# Minibinder variants against the molecular chaperone TorD

Target, TorD: MNGDKELAKLRQKYYGLFVHLFWKEPDAKFLLSLLEGITQRVEGAAKLSPLMASGWQKIRLYLEQNDPKEVEYEFVQLFIGPHKPDVLPYESYYLAGSVFQAPLAAVRGFMKEVGLEKKEGELPEPEDTLGFELEIMNWLISKQINSNDSEEEEEEWIELQTRFLKKHLLVWGPSCTQSVESAPHANFYKGAALLLRGFFEIEQQLFQGRGPQKIESLESAQRRYGKRKDWTGPVFDAVPPAVGDS

Starting binder: MIIEVKLKSEGKIVTYRYDSDDVDSVSKSFDELGELMKKTANTNTPEENEQLAKVFKEMLSRIFQLLGHIPN

Computed backbone of the complex, before any changes:
Amino acid sequence: MNGDKELAKLRQKYYGLFVHLFWKEPDAKFLLSLLEGITQRVEGAAKLSPLMASGWQKIRLYLEQNDPKEVEYEFVQLFIGPHKPDVLPYESYYLAGSVFQAPLAAVRGFMKEVGLEKKEGELPEPEDTLGFELEIMNWLISKQINSNDSEEEEEEWIELQTRFLKKHLLVWGPSCTQSVESAPHANFYKGAALLLRGFFEIEQQLFQGRGPQKIESLESAQRRYGKRKDWTGPVFDAVPPAVGDS
Amino acid sequence: MIIEVKLKSEGKIVTYRYDSDDVDSVSKSFDELGELMKKTANTNTPEENEQLAKVFKEMLSRIFQLLGHIPN
Repeated sequence: MNGDKELAKLRQKYYGLFVHLFWKEPDAKFLLSLLEGITQRVEGAAKLSPLMASGWQKIRLYLEQNDPKEVEYEFVQLFIGPHKPDVLPYESYYLAGSVFQAPLAAVRGFMKEVGLEKKEGELPEPEDTLGFELEIMNWLISKQINSNDSEEEEEEWIELQTRFLKKHLLVWGPSCTQSVESAPHANFYKGAALLLRGFFEIEQQLFQGRGPQKIESLESAQRRYGKRKDWTGPVFDAVPPAVGDS
Repeated sequence: MIIEVKLKSEGKIVTYRYDSDDVDSVSKSFDELGELMKKTANTNTPEENEQLAKVFKEMLSRIFQLLGHIPN
């Protein structure tokens, strides 16, 4: 197995973790399983990213001191409601100022181009949610891993990952993690969001040199969709400057 | 093995020197390269960014090899 596929498998383990954490309420059994080997995981993450190490340490401390069933309630308060969730984790919200906008159509267009389709009944959320965009990456990485020994086929899957990261997930995902980190109800998810933000930094650095295009900035994407240049994307007044300090 | 890599960023030569068998040595160079890439992403040529990212990937892969995979 070549070095690109070995790295892809490691990346996929992290995308799978984040899908589990951000797709829907994670169950207590899964959360408790994260404690297995977590000290070594914190130490290893420290060799890659201080943010990732900090994220794992916060996750460990939370799970050692708190009932994991509380994470289900936290997920609901952060992302669902019943009233106003702390964070609206949708690309269309961050780029266009509300859900179900043109960025969602762009994600659906990408999915159609690559032959990916959401199953009926799989998730009621639109395809531009954080969890779903993480799953799109997971699927693309699976295609890279399962490609035959053809360098051309594997390179095509890497280029599709590159395009999705540069035009979609990395445009708004880091800002979304900062919104979660600052959210009034975030406790477990402060750790999860730090971990994901550190992982996004590594992904950005791995892919920013591929092809001639830059990773599109959130500001640039917002101008493309006709939003004011001062739009920064937080959901509530209590989290107004998630990206605005830059 | 001692690895020395010379790269260009903003037209200037940047050198990273590390022991490829020592995870802390690789990790230090990896962190320094990552910080450079953040600072210079929009000012490097495409060719410069490509070479920086290739070396970044090599260091990352080496760290994983030395750690025996994450999570273990």

All structures and binding changes here are computed predictions, not laboratory measurements.

## The binder's helices and tail

Round 1 makes G34→T and H69→I in the starting binder, the first template, and the pair is predicted to strongly destabilize the complex. In the template, the backbone of first-helix G34 hydrogen-bonds to target Q205, and tail residue H69 rests against target L10. The variant cannot be placed reliably, so neither edit can be singled out.

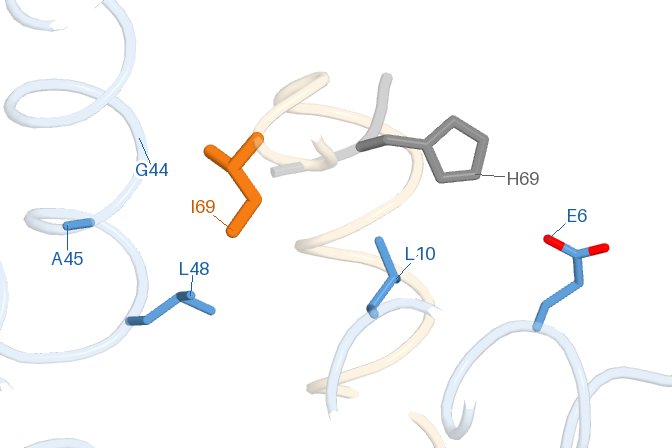
H69→I overlaid on the template's pose, with the old side chain gray, the new one orange and target E6, L10, G44, A45 and L48 blue. Only one of the repeated predictions is pictured each time, with dashes for its possible hydrogen bonds; only those that persist from model to model count as bonds in the text.

Round 2 combines V23→E with F56→N and is predicted to diminish binding sharply. Beforehand, binder V23 lies against target K47, and second-helix F56 against target Q205 and L206. Both replacements are polar and may be costly to shield from water, but there is no dependable pose to confirm this.

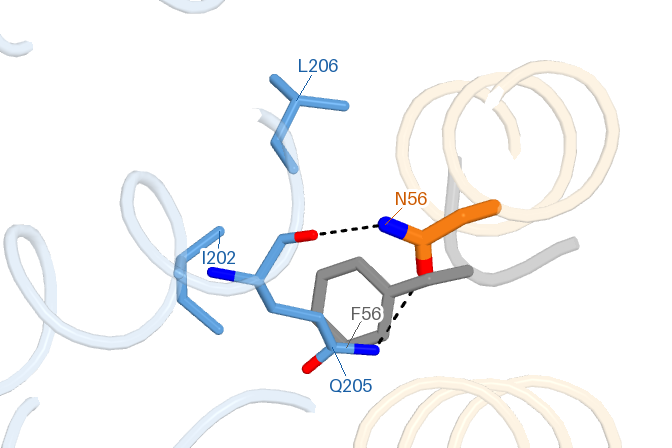
F56→N beside target I202, Q205 and L206.

In round 3, I63→D on the second helix is predicted to be deleterious. The aspartate keeps the isoleucine's contact with target L48 and adds a salt bridge to target K47. However, the binder shifts, losing its D24 salt bridge and S27 hydrogen bond to that lysine, along with the G34 hydrogen bond. A charge beside the target's leucine probably fits poorly.

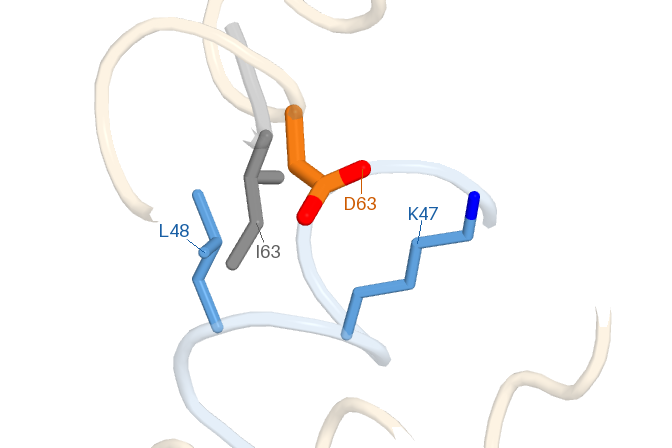
I63→D with target K47 and L48.

## Along the binder's second helix

Round 4 introduces A53→S and F64→L, which together are predicted to stabilize the complex. Binder A53 only grazes the target, whereas serine hydrogen-bonds to the backbone of target Q205 and G209. Binder F64 meets target L7, L10 and L48, of which the smaller leucine keeps L10, while binder L60 now reaches L48. The new hydroxyl, the repacking or both may be responsible. The template takes on both edits.

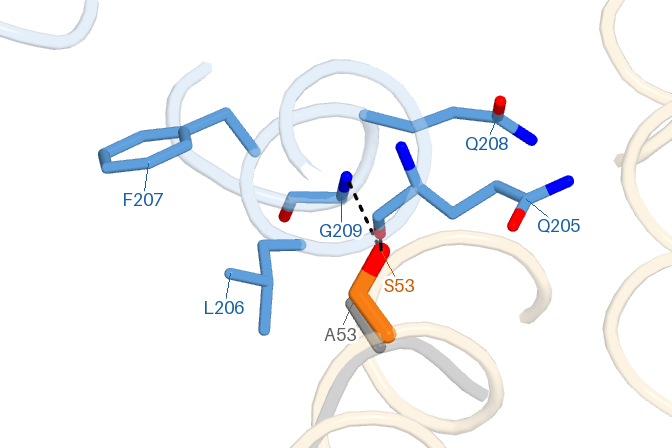
A53→S next to target Q205 through G209.

Round 5, L67→F, is predicted to diminish binding. The leucine sits against target G44 and K47, and the ring extends to target Q40 and E43 as well. Meanwhile, binder I70 and P71 lose touch with target E6, suggesting that the extra bulk disturbs the tail.

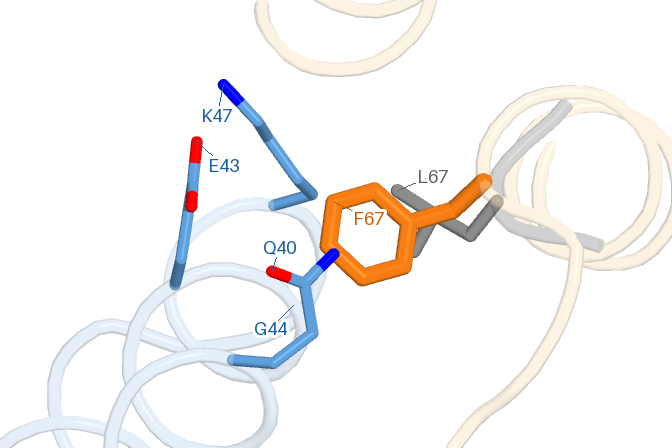
L67→F among target Q40, E43, G44 and K47.

V23→A and L60→R, paired in round 6, are predicted to be highly deleterious. In the template, binder V23 touches target K47, and binder L60 nestles among target L7, L48 and L206. No reliable pose emerges for the variant. Burying arginine among leucines is a plausible cause, though the alanine's effect is not separated out.

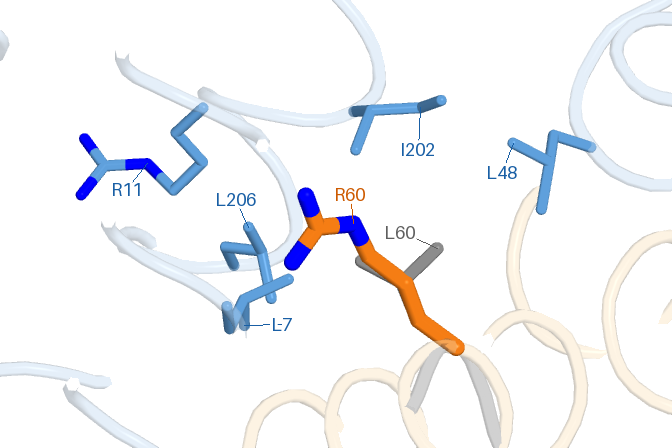
L60→R overlaid on the template's pose, with target L7, R11, L48, I202 and L206.

Round 7 tests F56→A, which is predicted to be neutral. The ring covers target I202, Q205 and L206, while alanine just brushes Q205. New contacts from binder F30 to target Q205 and binder L64 to target L48 may compensate. Losing the ring is therefore unlikely to explain round 2 by itself. The template keeps F56.

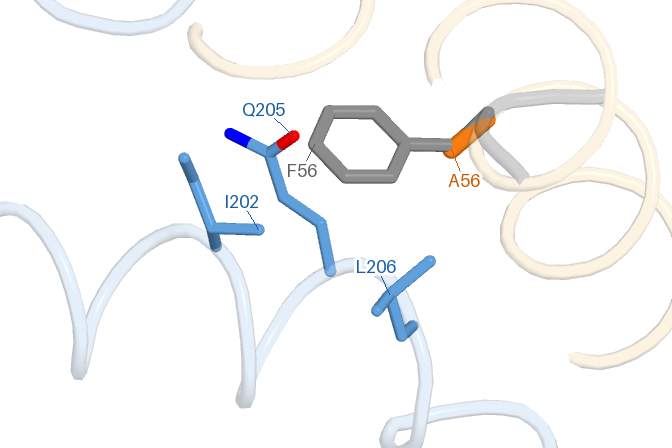
F56→A facing target I202, Q205 and L206.

## Around target Q205, Q208 and K214

In round 8, K12→E and N42→K are predicted to destabilize the complex. Binder position 12, on a strand, has no lasting target contact in either form. Position 42, on the first helix, keeps its backbone hydrogen bond to target K214. The contacts do not explain this result.

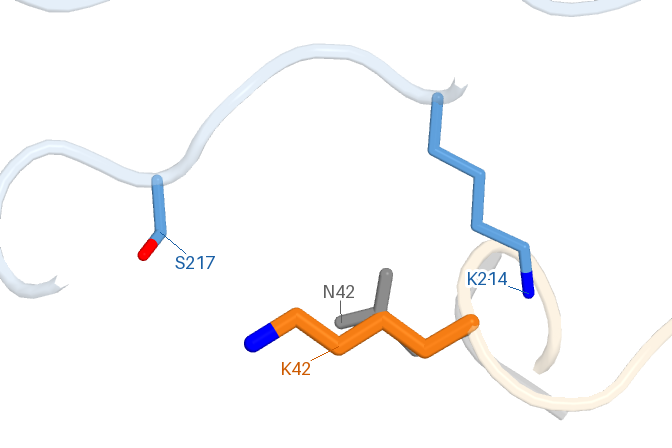
N42→K near target K214 and S217.

Round 9 makes N49→Q on the second helix and is predicted to diminish binding greatly. The asparagine hydrogen-bonds to target Q208, whereas the longer glutamine lies against target Q208 and G209 without that bond. The binder's tail also loses contacts with target E6 and L10. Side-chain length here may influence how the whole binder sits.

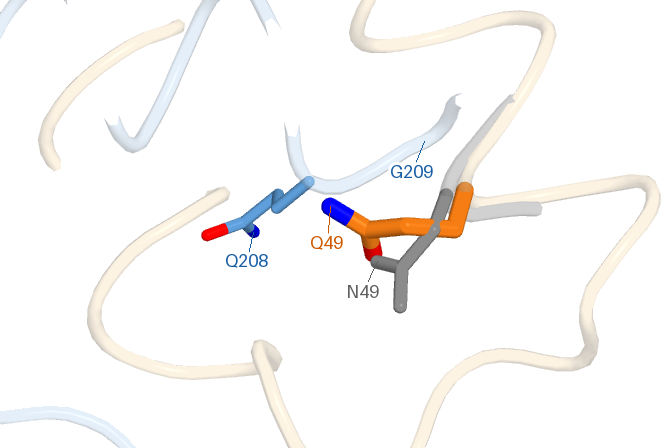
N49→Q with target Q208 and G209.

M37→R, in round 10, is predicted to severely destabilize the complex. The methionine, on the first helix, leans against target Q205, and the variant has no trustworthy placement. Arginine may be too long or too highly charged for this space.

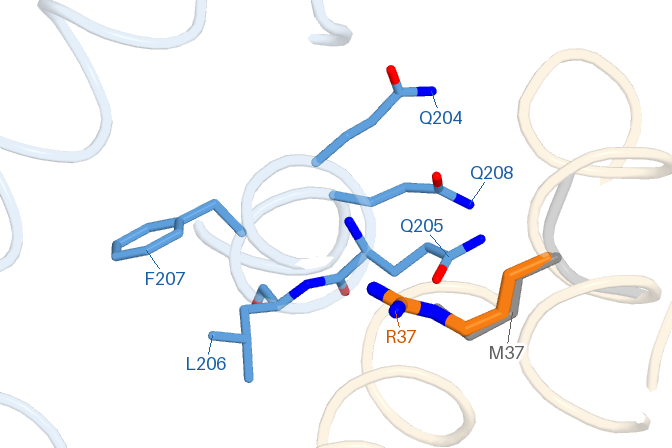
M37→R overlaid on the template's pose, alongside target Q204 through Q208.

## The binder's first helix and target K47 to P50

Round 11 makes D31→L and is predicted to boost binding greatly. The aspartate only skims target P50, but leucine settles against target L48, and binder A41 gains contact with target Q208. Replacing a carboxylate with a hydrocarbon probably suits this nonpolar patch. L31 joins the template.

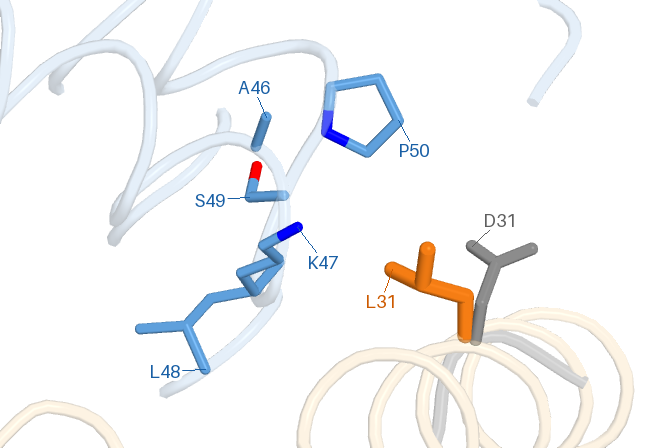
D31→L beside target A46 through P50.

For round 12, E35→A is predicted to leave binding essentially unchanged. Neither side chain engages the target consistently, which fits a position with little role in the interface. The template retains E35.

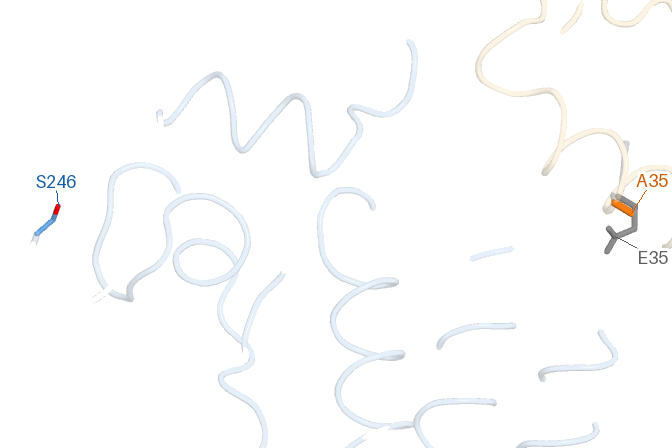
E35→A with target S246.

The edit in round 13, S27→F, is predicted to be strongly deleterious. Serine touches target K47 and hydrogen-bonds to its backbone. Phenylalanine spreads over target A46, K47 and L48 but cannot make that bond. Binder L31 also trades target L48 for P50, and binder L60 loses target L7. The ring seems to gain its contacts at its neighbours' expense.

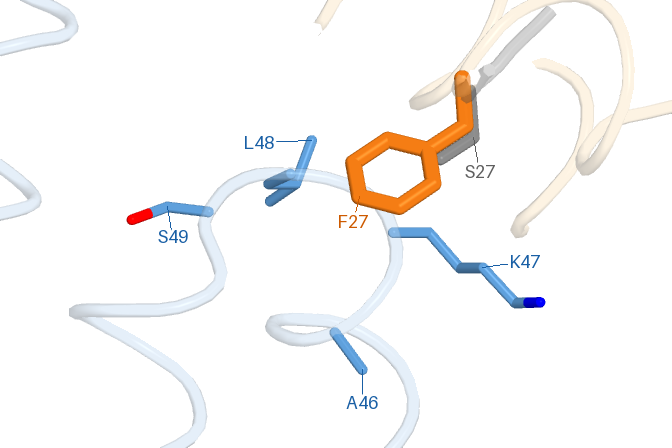
S27→F against target A46 through S49.

Round 14 tries L31→I, with a neutral predicted effect. Leucine rests on target L48, while isoleucine makes only glancing contact with target A46, K47, L48 and P50. The gain in round 11 may thus owe more to exchanging a charge for a nonpolar group than to leucine's exact fit. L31 stays.

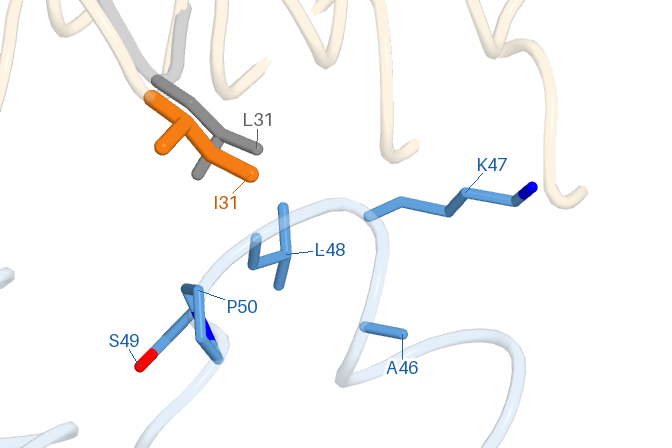
L31→I near target A46 through P50.

Together, L31→M and K38→Y in round 15 are predicted to neither boost nor diminish binding. Methionine keeps the contact with target L48 and adds target K47 and P50. Tyrosine gives up the lysine's salt bridge to target E201 and scarcely reaches target Q205. Both edits may be harmless, or their effects may cancel. Neither is carried forward.

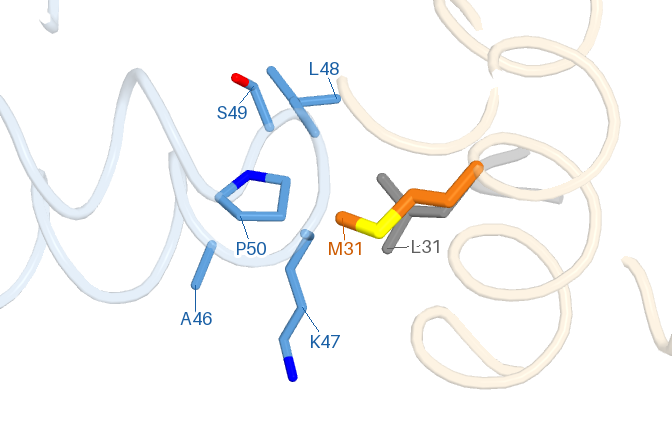
L31→M alongside target A46 through P50.

## The binder's second helix and target I202 to G209

In round 16, L60→I is predicted to be neutral. Leucine contacts target L7, L48 and L206, and isoleucine contacts target L48 and I202. This hydrophobic cluster appears to accept either shape, and the template keeps L60.

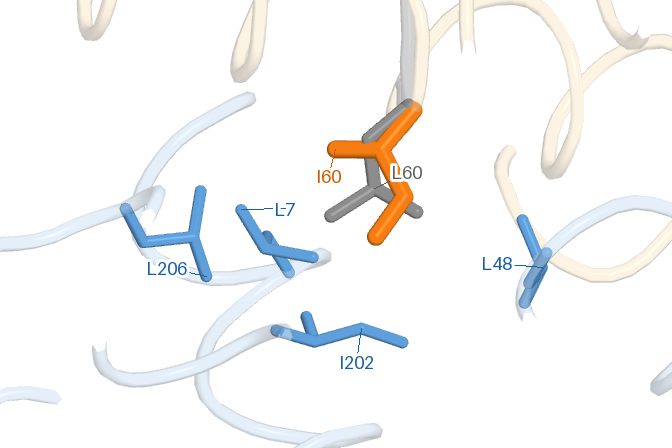
L60→I among target L7, L48, I202 and L206.

Round 17 pairs E35→I with E50→N and is predicted to leave the complex about as stable as before. Binder position 35 still makes no persistent contact. Binder E50 hardly meets target G209, whereas asparagine hydrogen-bonds to its backbone, with no evident net benefit for the pair. Neither edit is kept.

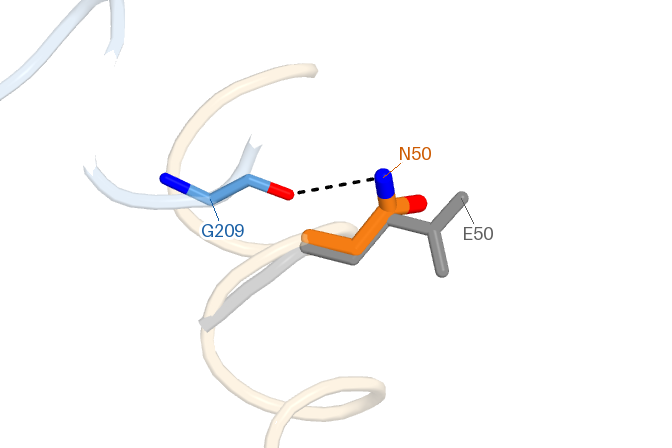
E50→N with target G209.

## The whole interface

The best design overall is the template from round 11, carrying D31→L, A53→S and F64→L. It is predicted to bind far better than the starting binder, with a confidently modelled interface.

Final binder: MIIEVKLKSEGKIVTYRYDSDDVDSVSKSFLELGELMKKTANTNTPEENEQLSKVFKEMLSRILQLLGHIPN

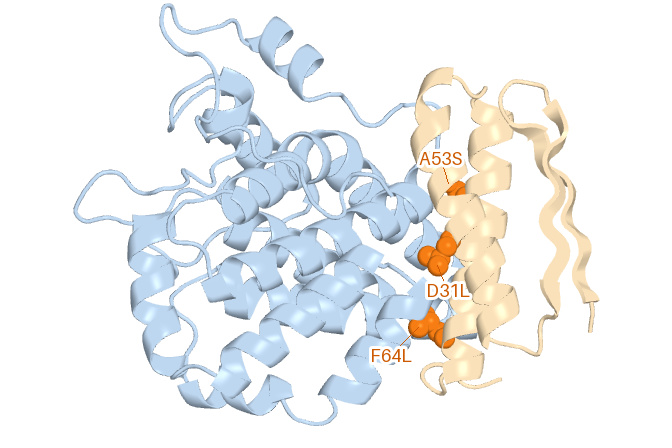
The final complex, with the target pale blue, the binder pale orange and the side chains from D31→L, A53→S and F64→L as orange spheres.

The predictions favor nonpolar side chains over the target's L7, L10, L48 and L206. Binder F30, L31, L60, I63 and L64 supply this cover. Position 31 does well with leucine or isoleucine, and with methionine at least alongside K38→Y. Position 60 accepts leucine or isoleucine. Nearby, methionine is much preferred to arginine at binder position 37, against target Q205.

Around this core, the predictions favor short polar side chains: binder S27 at the backbone of target K47, binder N49 beside target Q208, and binder S53 at the backbone of target Q205 and G209, although S53 is tested only together with L64. Binder D24, K38 and K57 form modelled salt bridges to target K47, E201 and D4, respectively, but no round isolates their value. Binder positions 35 and 56 each tolerate alanine.

The changes to avoid, by these predictions, are aspartate at binder positions 31 and 63, arginine at 37 and probably 60, phenylalanine at 27 and 67, and the longer amide at 49. An added contact or salt bridge is a poor trade when it displaces interactions elsewhere on the interface.